Nanobody design against a periplasmic divalent cation tolerance protein

The target, from Actinomycetes, has this sequence: MSGQLATLGSAIRSERDDVTDEHVVVISTTDSAESAAELAKAIVDARLAACVQVSSPIRSVYRWDGVVQDDQEWQLWIKSARDRLDELTAFIKANHSYDTPEVVALPIVGGNPDYLKWITDETRG

The starting nanobody is: QVQLQESGGGLVQAGGSLRLSCAASGSISRIVDMGWYRQAPGKQRELVAAITILGITKYANSVKGRFTISRDNAANTVYLQMNSLKPEDTAVYYCNVEVPIGRPGRADYWGQGTQVTVSS

Predicted structure:
Amino acid sequence: MSGQLATLGSAIRSERDDVTDEHVVVISTTDSAESAAELAKAIVDARLAACVQVSSPIRSVYRWDGVVQDDQEWQLWIKSARDRLDELTAFIKANHSYDTPEVVALPIVGGNPDYLKWITDETRG
Amino acid sequence: QVQLQESGGGLVQAGGSLRLSCAASGSISRIVDMGWYRQAPGKQRELVAAITILGITKYANSVKGRFTISRDNAANTVYLQMNSLKPEDTAVYYCNVEVPIGRPGRADYWGQGTQVTVSS
């Protein structure tokens, strides 16, 4: 539970939010620009996000099966409503090119209310 | 391990049709990409058609408009409907599936091949 109005002392942070008013950025990565674009389109078409931004290539360093890897990957930055997160996570897992895909959610603690409302409106269904 | 069973090849007159099927079996949680390749005698193996887990298709220019790839994810099966066949389509057709094996990385599995012969 949270207030919809900020007091002067709490203008920087929202302390208590209704889950239906909360927004998230979900981060995932893929092994090609094509797979990232395909997944991005599928997510938006399913109304599981309002927007998916695909990065330029990134460099990923990580350990897998005891070996440090150094790979090129593409990030997806997915703007969605908190109440869609479980379904979005399941969707990405089912349609991802990786066996163990990154699906990590970060809270959007505030921003342009018109933009946040747009995220809510585009993820109803 | 993943095993592929291809079917549907054979001899057909030019202008005819064939439908290829390839069923994948074994311990499979999911298949990422599926496709058909072909190899004529003395030529390199070439991509004919591919379909992603999301159903997005890609075709060689020589078959576009005549061939249709589809997949049944529940059955782990890929199909190639080949219409308006030409003698130039004569080849061994191979099924290919890609299975994820880690964070990145995919393992390729190939069928034994099925002969398609188009007589003039």

The site spans a helical face of the target (Glu34, Glu38, Leu39, Ala42 and Lys93 to Asn95), a loop from His96 to Thr100, nearby Asp31, and strands bearing Thr29, Tyr62, Trp64 and Asp71 to Glu73. Numbering is sequential along each chain and follows no antibody scheme. All structures and binding effects here are computed estimates, untested by experiment. Each design mutates the incumbent, the best binder so far, which is initially the starting nanobody.

R30D/I53L/I56N changes the binder's CDR1 Arg30, which hydrogen-bonds to the backbone of target His96 and Tyr98, and CDR2 Ile53 and Ile56, which rest against target Asn95 and Glu38. In the model, this variant seems to bind less strongly than the incumbent. It cannot be placed reliably. Aspartate probably cannot replace arginine as a donor to backbone carbonyls.

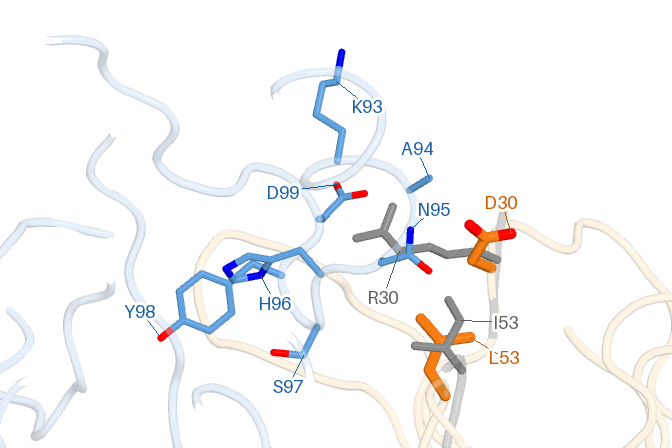
R30D and I53L near target Asn95, His96 and Tyr98, with old side chains gray, new ones orange and target residues blue. Only one of the repeated predictions is pictured each time, with dashes for its possible hydrogen bonds; the discussion ignores those that don't recur across predictions.

L54I/I56Y/R103S alters binder Ile56, Leu54, which lies against target Glu38, Ala42 and Asn95, and CDR3 Arg103, which contacts target Tyr62, Trp64 and Tyr98 and forms salt bridges with Glu73 and Glu102. The predicted effect on binding is unfavorable. No dependable binding mode emerges, perhaps because serine leaves the aromatic cluster uncovered.

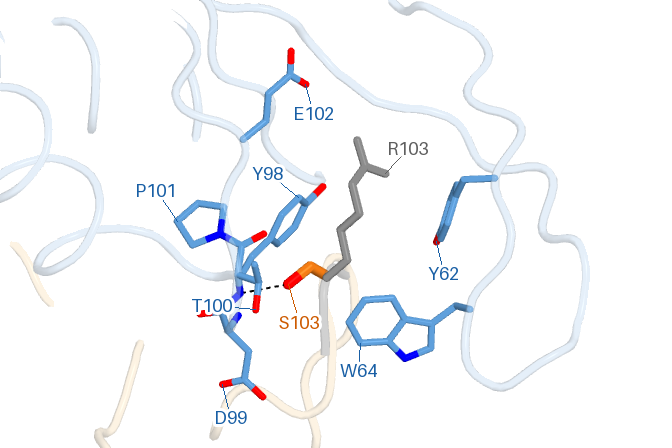
R103S near target Tyr62, Trp64 and Tyr98.

R30T/L54D/I56D replaces the binder's backbone-binding arginine and both aliphatic residues that touch target Glu38. The binder bearing it is predicted to underperform the incumbent. Its position is uncertain, but new carboxylates beside Glu38 would plausibly be repelled.

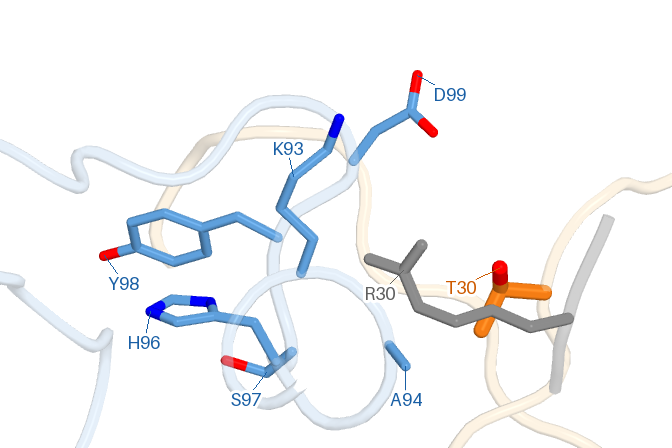
R30T, laid onto the earlier design's pose, near target His96 and Tyr98.

L54I/R103T changes the binder's leucine on the helical face and its arginine at the aromatic cluster. Next to the incumbent, the variant is expected to bind worse. Its placement is unresolved. Threonine may be too short for the cluster, though the leucine's replacement could also matter.

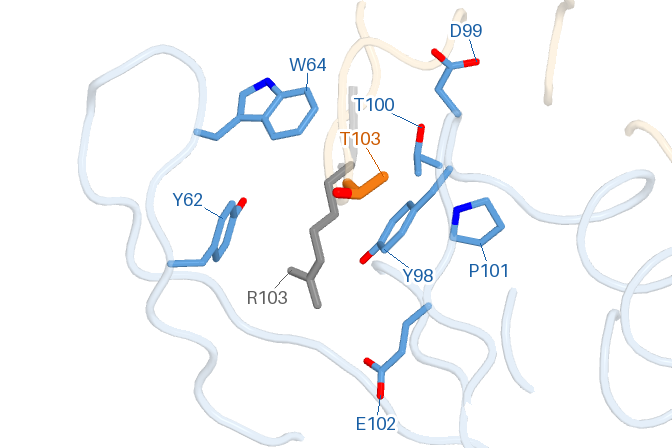
R103T near target Tyr62, Trp64 and Tyr98.

R30Q/G102T pairs a mutation of binder Arg30 with one of CDR3 Gly102, whose backbone hydrogen-bonds to that of target Asp99. Modeled binding appears weaker than the incumbent's. No reliable complex results. Glutamine lacks arginine's charge, and threonine could crowd the close backbone pairing.

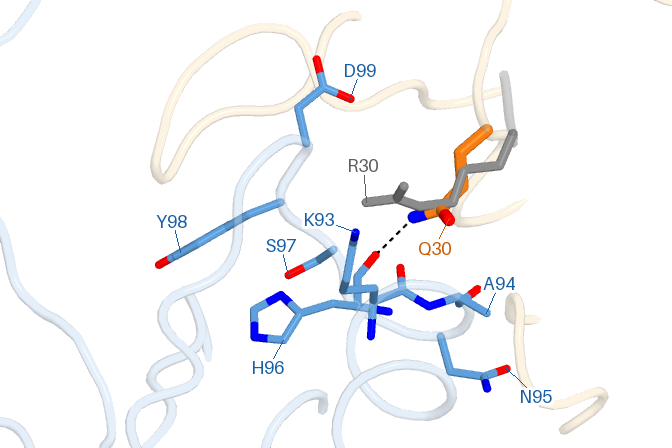
R30Q near target His96 and Tyr98.

R30Y/I56L/G102A changes both of those binder contacts with the target loop, along with Ile56 against target Glu38. The computed verdict on binding is unfavorable. The model finds no convincing arrangement, so the effects of a ring at binder position 30 and a methyl at 102 remain unclear.

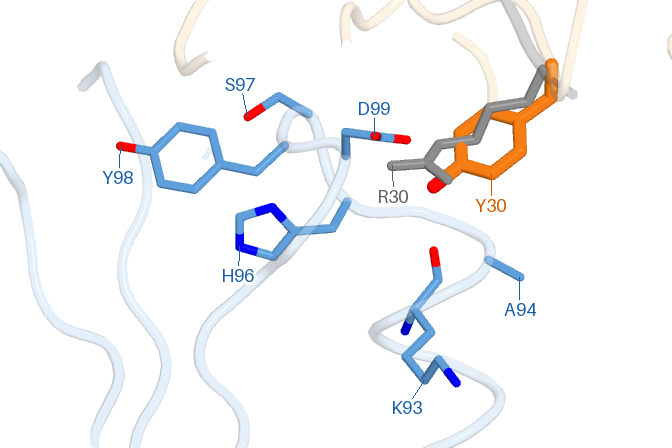
R30Y, laid onto the earlier design's pose, near target His96 and Tyr98.

T52I/G102S/R103H mutates CDR2 Thr52, which grazes target Glu38, plus the binder's backbone-pairing Gly102 and cluster-facing Arg103. This binder is predicted to fall short of the incumbent. Its docking is uncertain. Histidine may lack the reach needed at 103, but either accompanying mutation could be responsible.

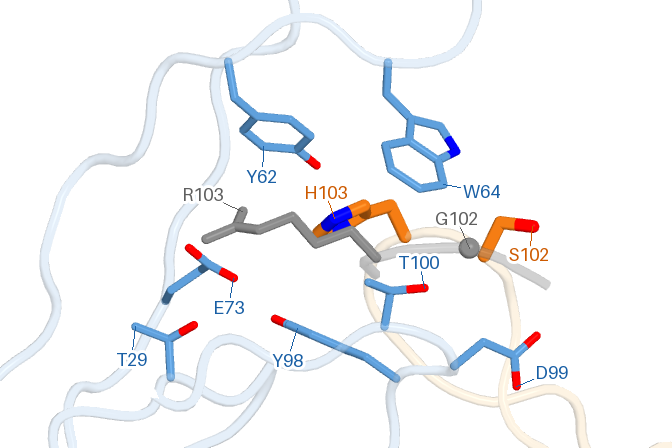
R103H and G102S near target Tyr62, Trp64, Tyr98 and Asp99.

R30K/R103Y/P104K changes binder Arg30 at the target loop, Arg103 at the cluster, and Pro104, which leans on target Tyr62 and Tyr98. Next to the incumbent, the variant is predicted to bind better, and it takes over. Lys30 keeps the backbone hydrogen bonds and adds one to target Lys93, perhaps capping the helix end. Tyr103 gives up the salt bridges but sits among the same aromatics and hydrogen-bonds to target Thr29 and Glu73. Lys104 still touches Tyr98, forms a salt bridge with target Asp71 and bonds to the Gln72 backbone. Binder Gly102 also gains a backbone bond to target Thr100. Aromatic packing and complementary charge probably both help, though no mutation is isolated.

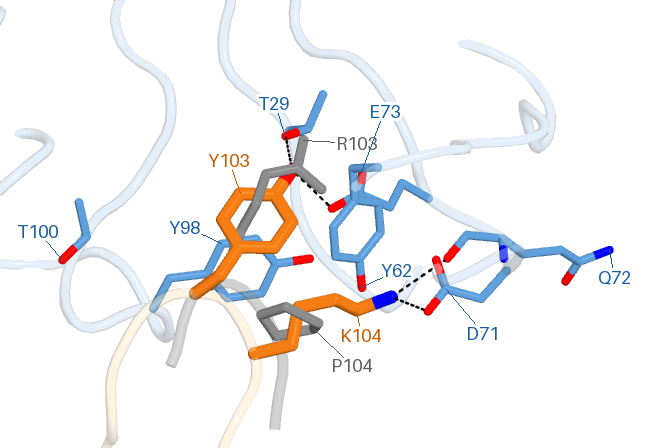
R103Y and P104K near target Thr29, Tyr62, Asp71, Glu73 and Tyr98.

K30N/I53T shortens the binder lysine that bonds to the target backbone and the isoleucine against target Asn95. It seems from the model to bind far less strongly than the incumbent. No trustworthy complex forms. Like the earlier uncharged or acidic replacements, asparagine suggests that position 30 needs a long cation.

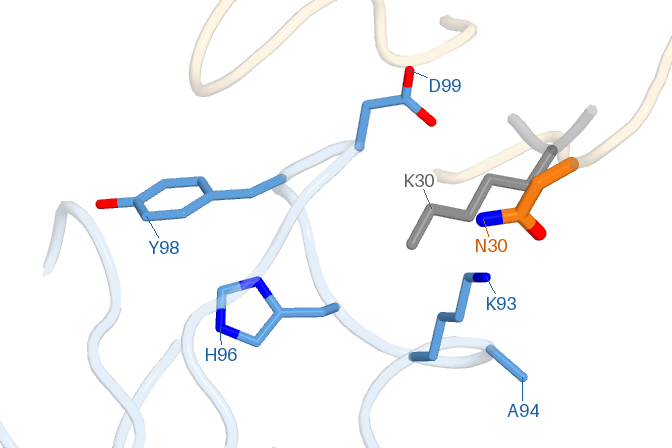
K30N near target Lys93, His96 and Tyr98.

T52S/Y103S/R106D changes binder Thr52, now hydrogen-bonded to target Glu38, Tyr103 in the cluster, and CDR3 Arg106, which forms a salt bridge with target Asp31. The predicted effect on binding is unfavorable. Both serines make only glancing contact and Asp106 makes no lasting one. Binder Lys104 trades target Asp71 for Glu73 and Tyr62, which apparently cannot offset the lost ring and polar bonds.

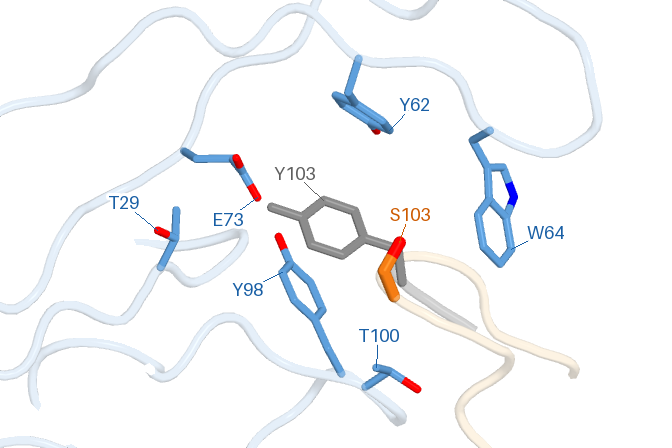
Y103S near target Tyr62, Trp64, Glu73 and Tyr98.

L54F/I56L swaps the binder's hydrophobic residues against target Glu38, Ala42 and Asn95. The binder bearing it is expected to underperform the incumbent. Phe54 additionally reaches target Leu39 and Leu56 stays on Glu38, but binder Ile53 loses Asn95. The larger ring may displace CDR2.

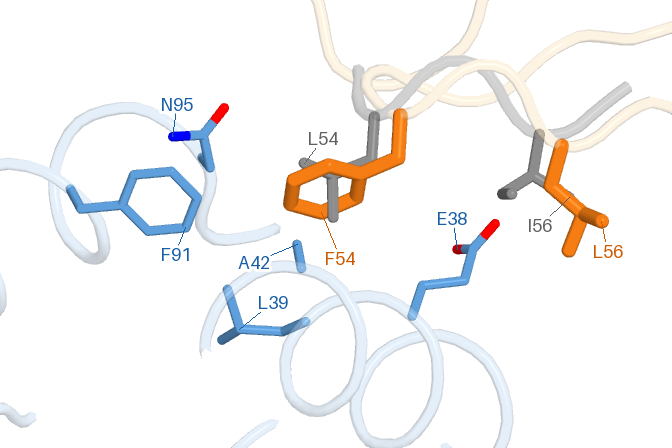
L54F and I56L near target Glu38, Leu39, Ala42 and Asn95.

S29K/I56R replaces CDR1 Ser29, which brushes target Asp99, and binder Ile56 against target Glu38. Next to the incumbent, the variant is predicted to bind far better, and it becomes the new incumbent. Lys29 forms a salt bridge with Asp99. Arg56 lies against target Glu34, while its backbone hydrogen-bonds to Glu38. Positive charge likely suits both acidic patches, though the mutations' shares are unknown.

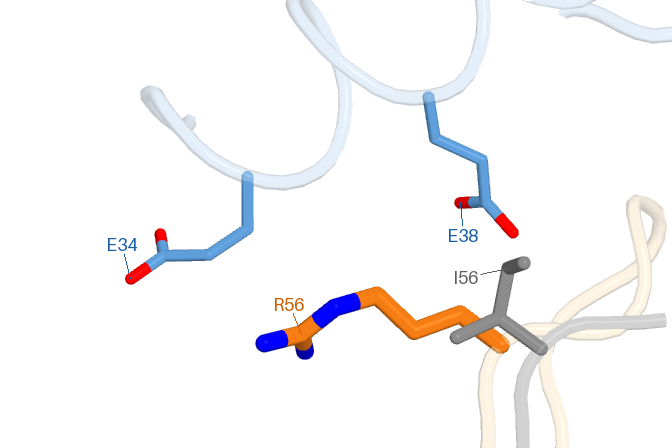
I56R near target Glu34 and Glu38.

I101V/A107Y changes CDR3 Ile101, in slight contact with target Asp99, and Ala107, which has no persistent contact. Modeled binding seems about as strong as the incumbent's, so the incumbent stays. Val101 only skims Asp99 and Tyr107 finds no partner, suggesting that both are peripheral.

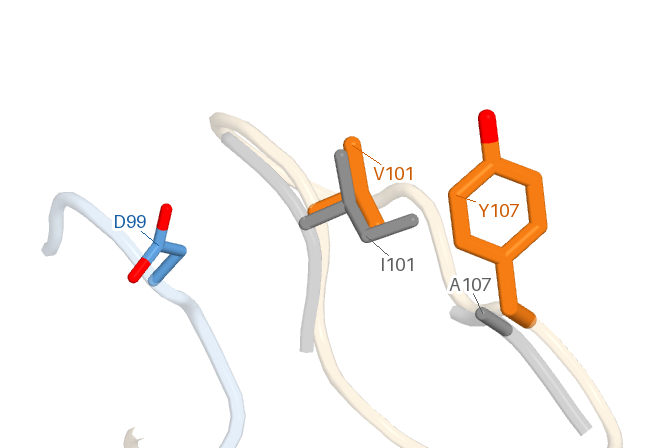
I101V and A107Y with target Asp99.

T57A/K58N/V99I mutates binder Thr57 and Lys58 in CDR2 and Val99 in CDR3, none of which steadily touches the target. The computed effect on binding is neutral, and the incumbent is kept. The replacements also stay clear of the target, which probably explains the result.

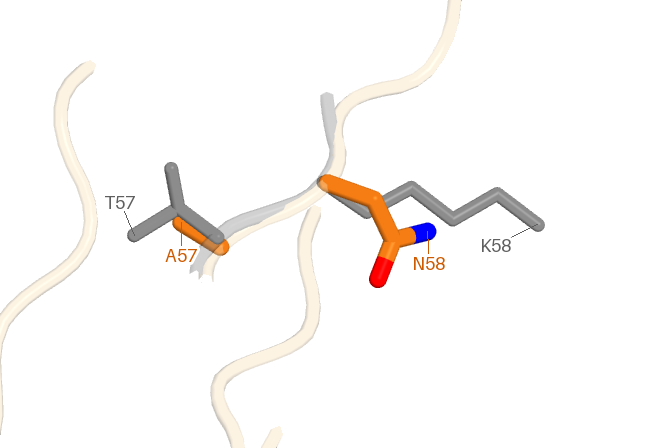
T57A and K58N, with no target residue close enough to draw.

K58N/I101V combines mutations of the binder's noncontacting Lys58 and of Ile101 at the edge of target Asp99. This binder is predicted to perform like the incumbent, which remains. Neither new residue holds a contact, and added packing of binder Arg56 against target Glu38 makes no evident difference.

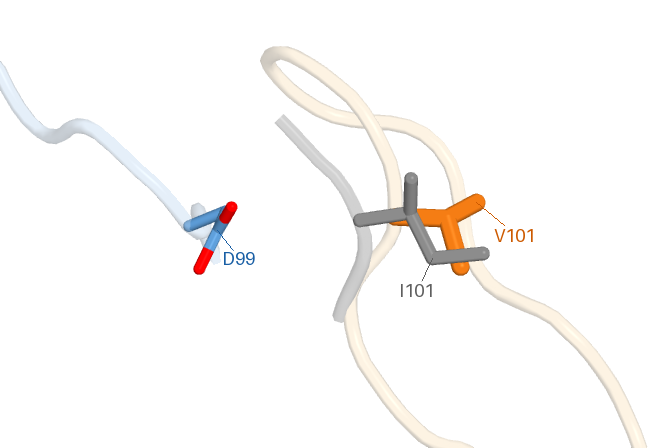
I101V with target Asp99.

R56P/P100Y/I101K changes binder Arg56 at target Glu34 and Glu38, Pro100 against target Asp99, and neighboring Ile101. Next to the incumbent, the variant is expected to bind far worse. It has no reliable placement. Proline lacks both arginine's charge and a backbone NH, and replacing Pro100 may reshape CDR3.

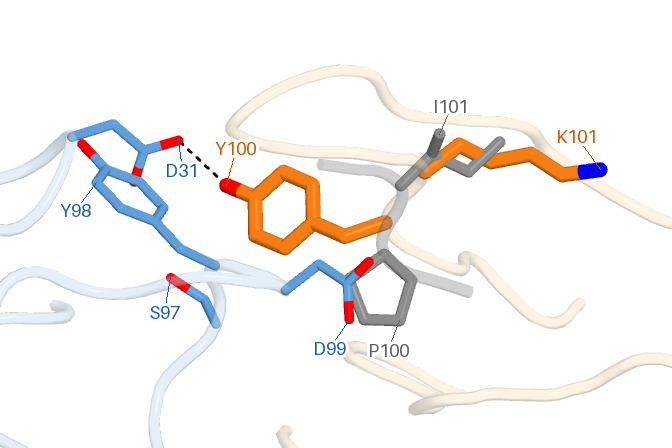
P100Y and I101K near target Ser97, Tyr98 and Asp99.

K58N/A107Y joins mutations at two binder positions without stable target contacts. In the model it seems to bind about as strongly as the incumbent and does not replace it. Neither new residue engages the target, so charge at 58 appears dispensable.

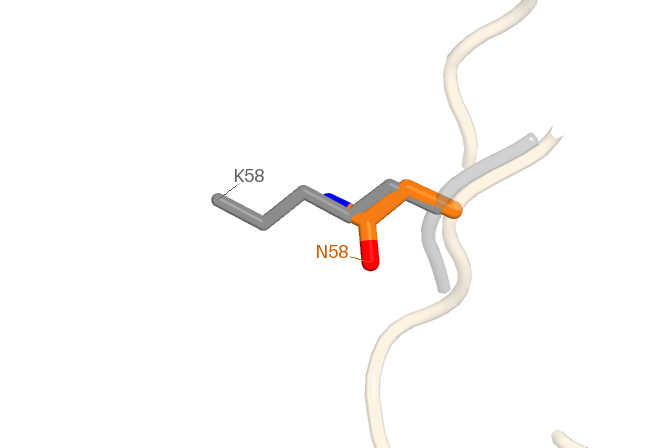
K58N, with no target residue close enough to draw.

V32N/I53H replaces CDR1 Val32 and CDR2 Ile53, which lie against target Ser97 and Asn95. The predicted effect on binding is unfavorable. Both contacts persist, and Asn32 hydrogen-bonds to the Ser97 backbone and His53 to Asn95. The contacts do not explain the decline, although burying polar groups may cost more than these bonds return.

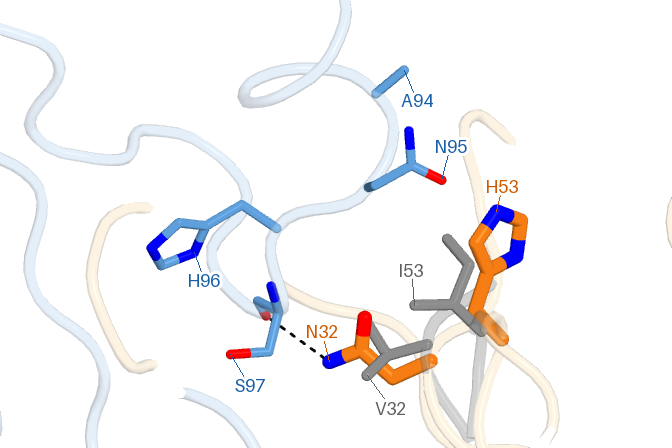
I53H and V32N near target Asn95 and Ser97.

The best design overall carries S29K/R30K/I56R/R103Y/P104K and is predicted to bind far better than the starting nanobody, with moderate confidence in its modeled interface.

Its sequence is: QVQLQESGGGLVQAGGSLRLSCAASGSIKKIVDMGWYRQAPGKQRELVAAITILGRTKYANSVKGRFTISRDNAANTVYLQMNSLKPEDTAVYYCNVEVPIGYKGRADYWGQGTQVTVSS

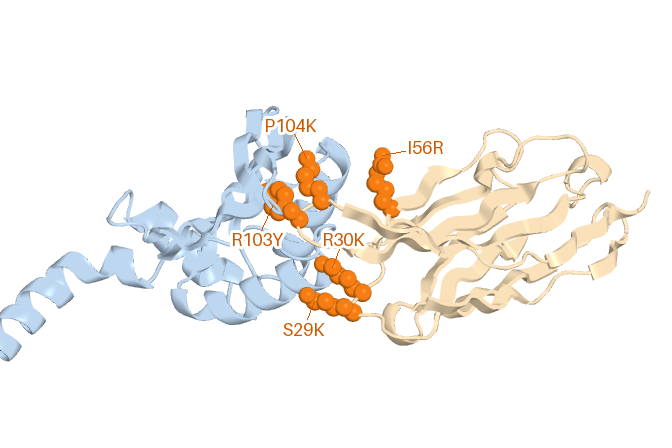
The final complex, with the target pale blue, the binder pale orange and side chains that differ from the start as orange spheres.

The predictions favor a binder that meets this acidic site with long cations: Lys29 at target Asp99, Arg56 near Glu34 and Glu38, Lys104 at Asp71, and Lys30 at the backbone of Lys93, His96 and Tyr98. They favor tyrosine at binder position 103, among target Tyr62, Trp64 and Tyr98, and retention of Pro100 and Gly102 along the target loop. Binder Val32, Ile53 and Leu54 appear best left aliphatic, with Thr52 bonding to target Glu38. Positions 57, 58, 99, 101 and 107 of the binder tolerate some change without predicted gain. Since mutations always came in groups, the warnings are inferences: avoid new acidic residues, uncharged residues at 30, small side chains at 103, added bulk at 54 or 102, and proline at 56.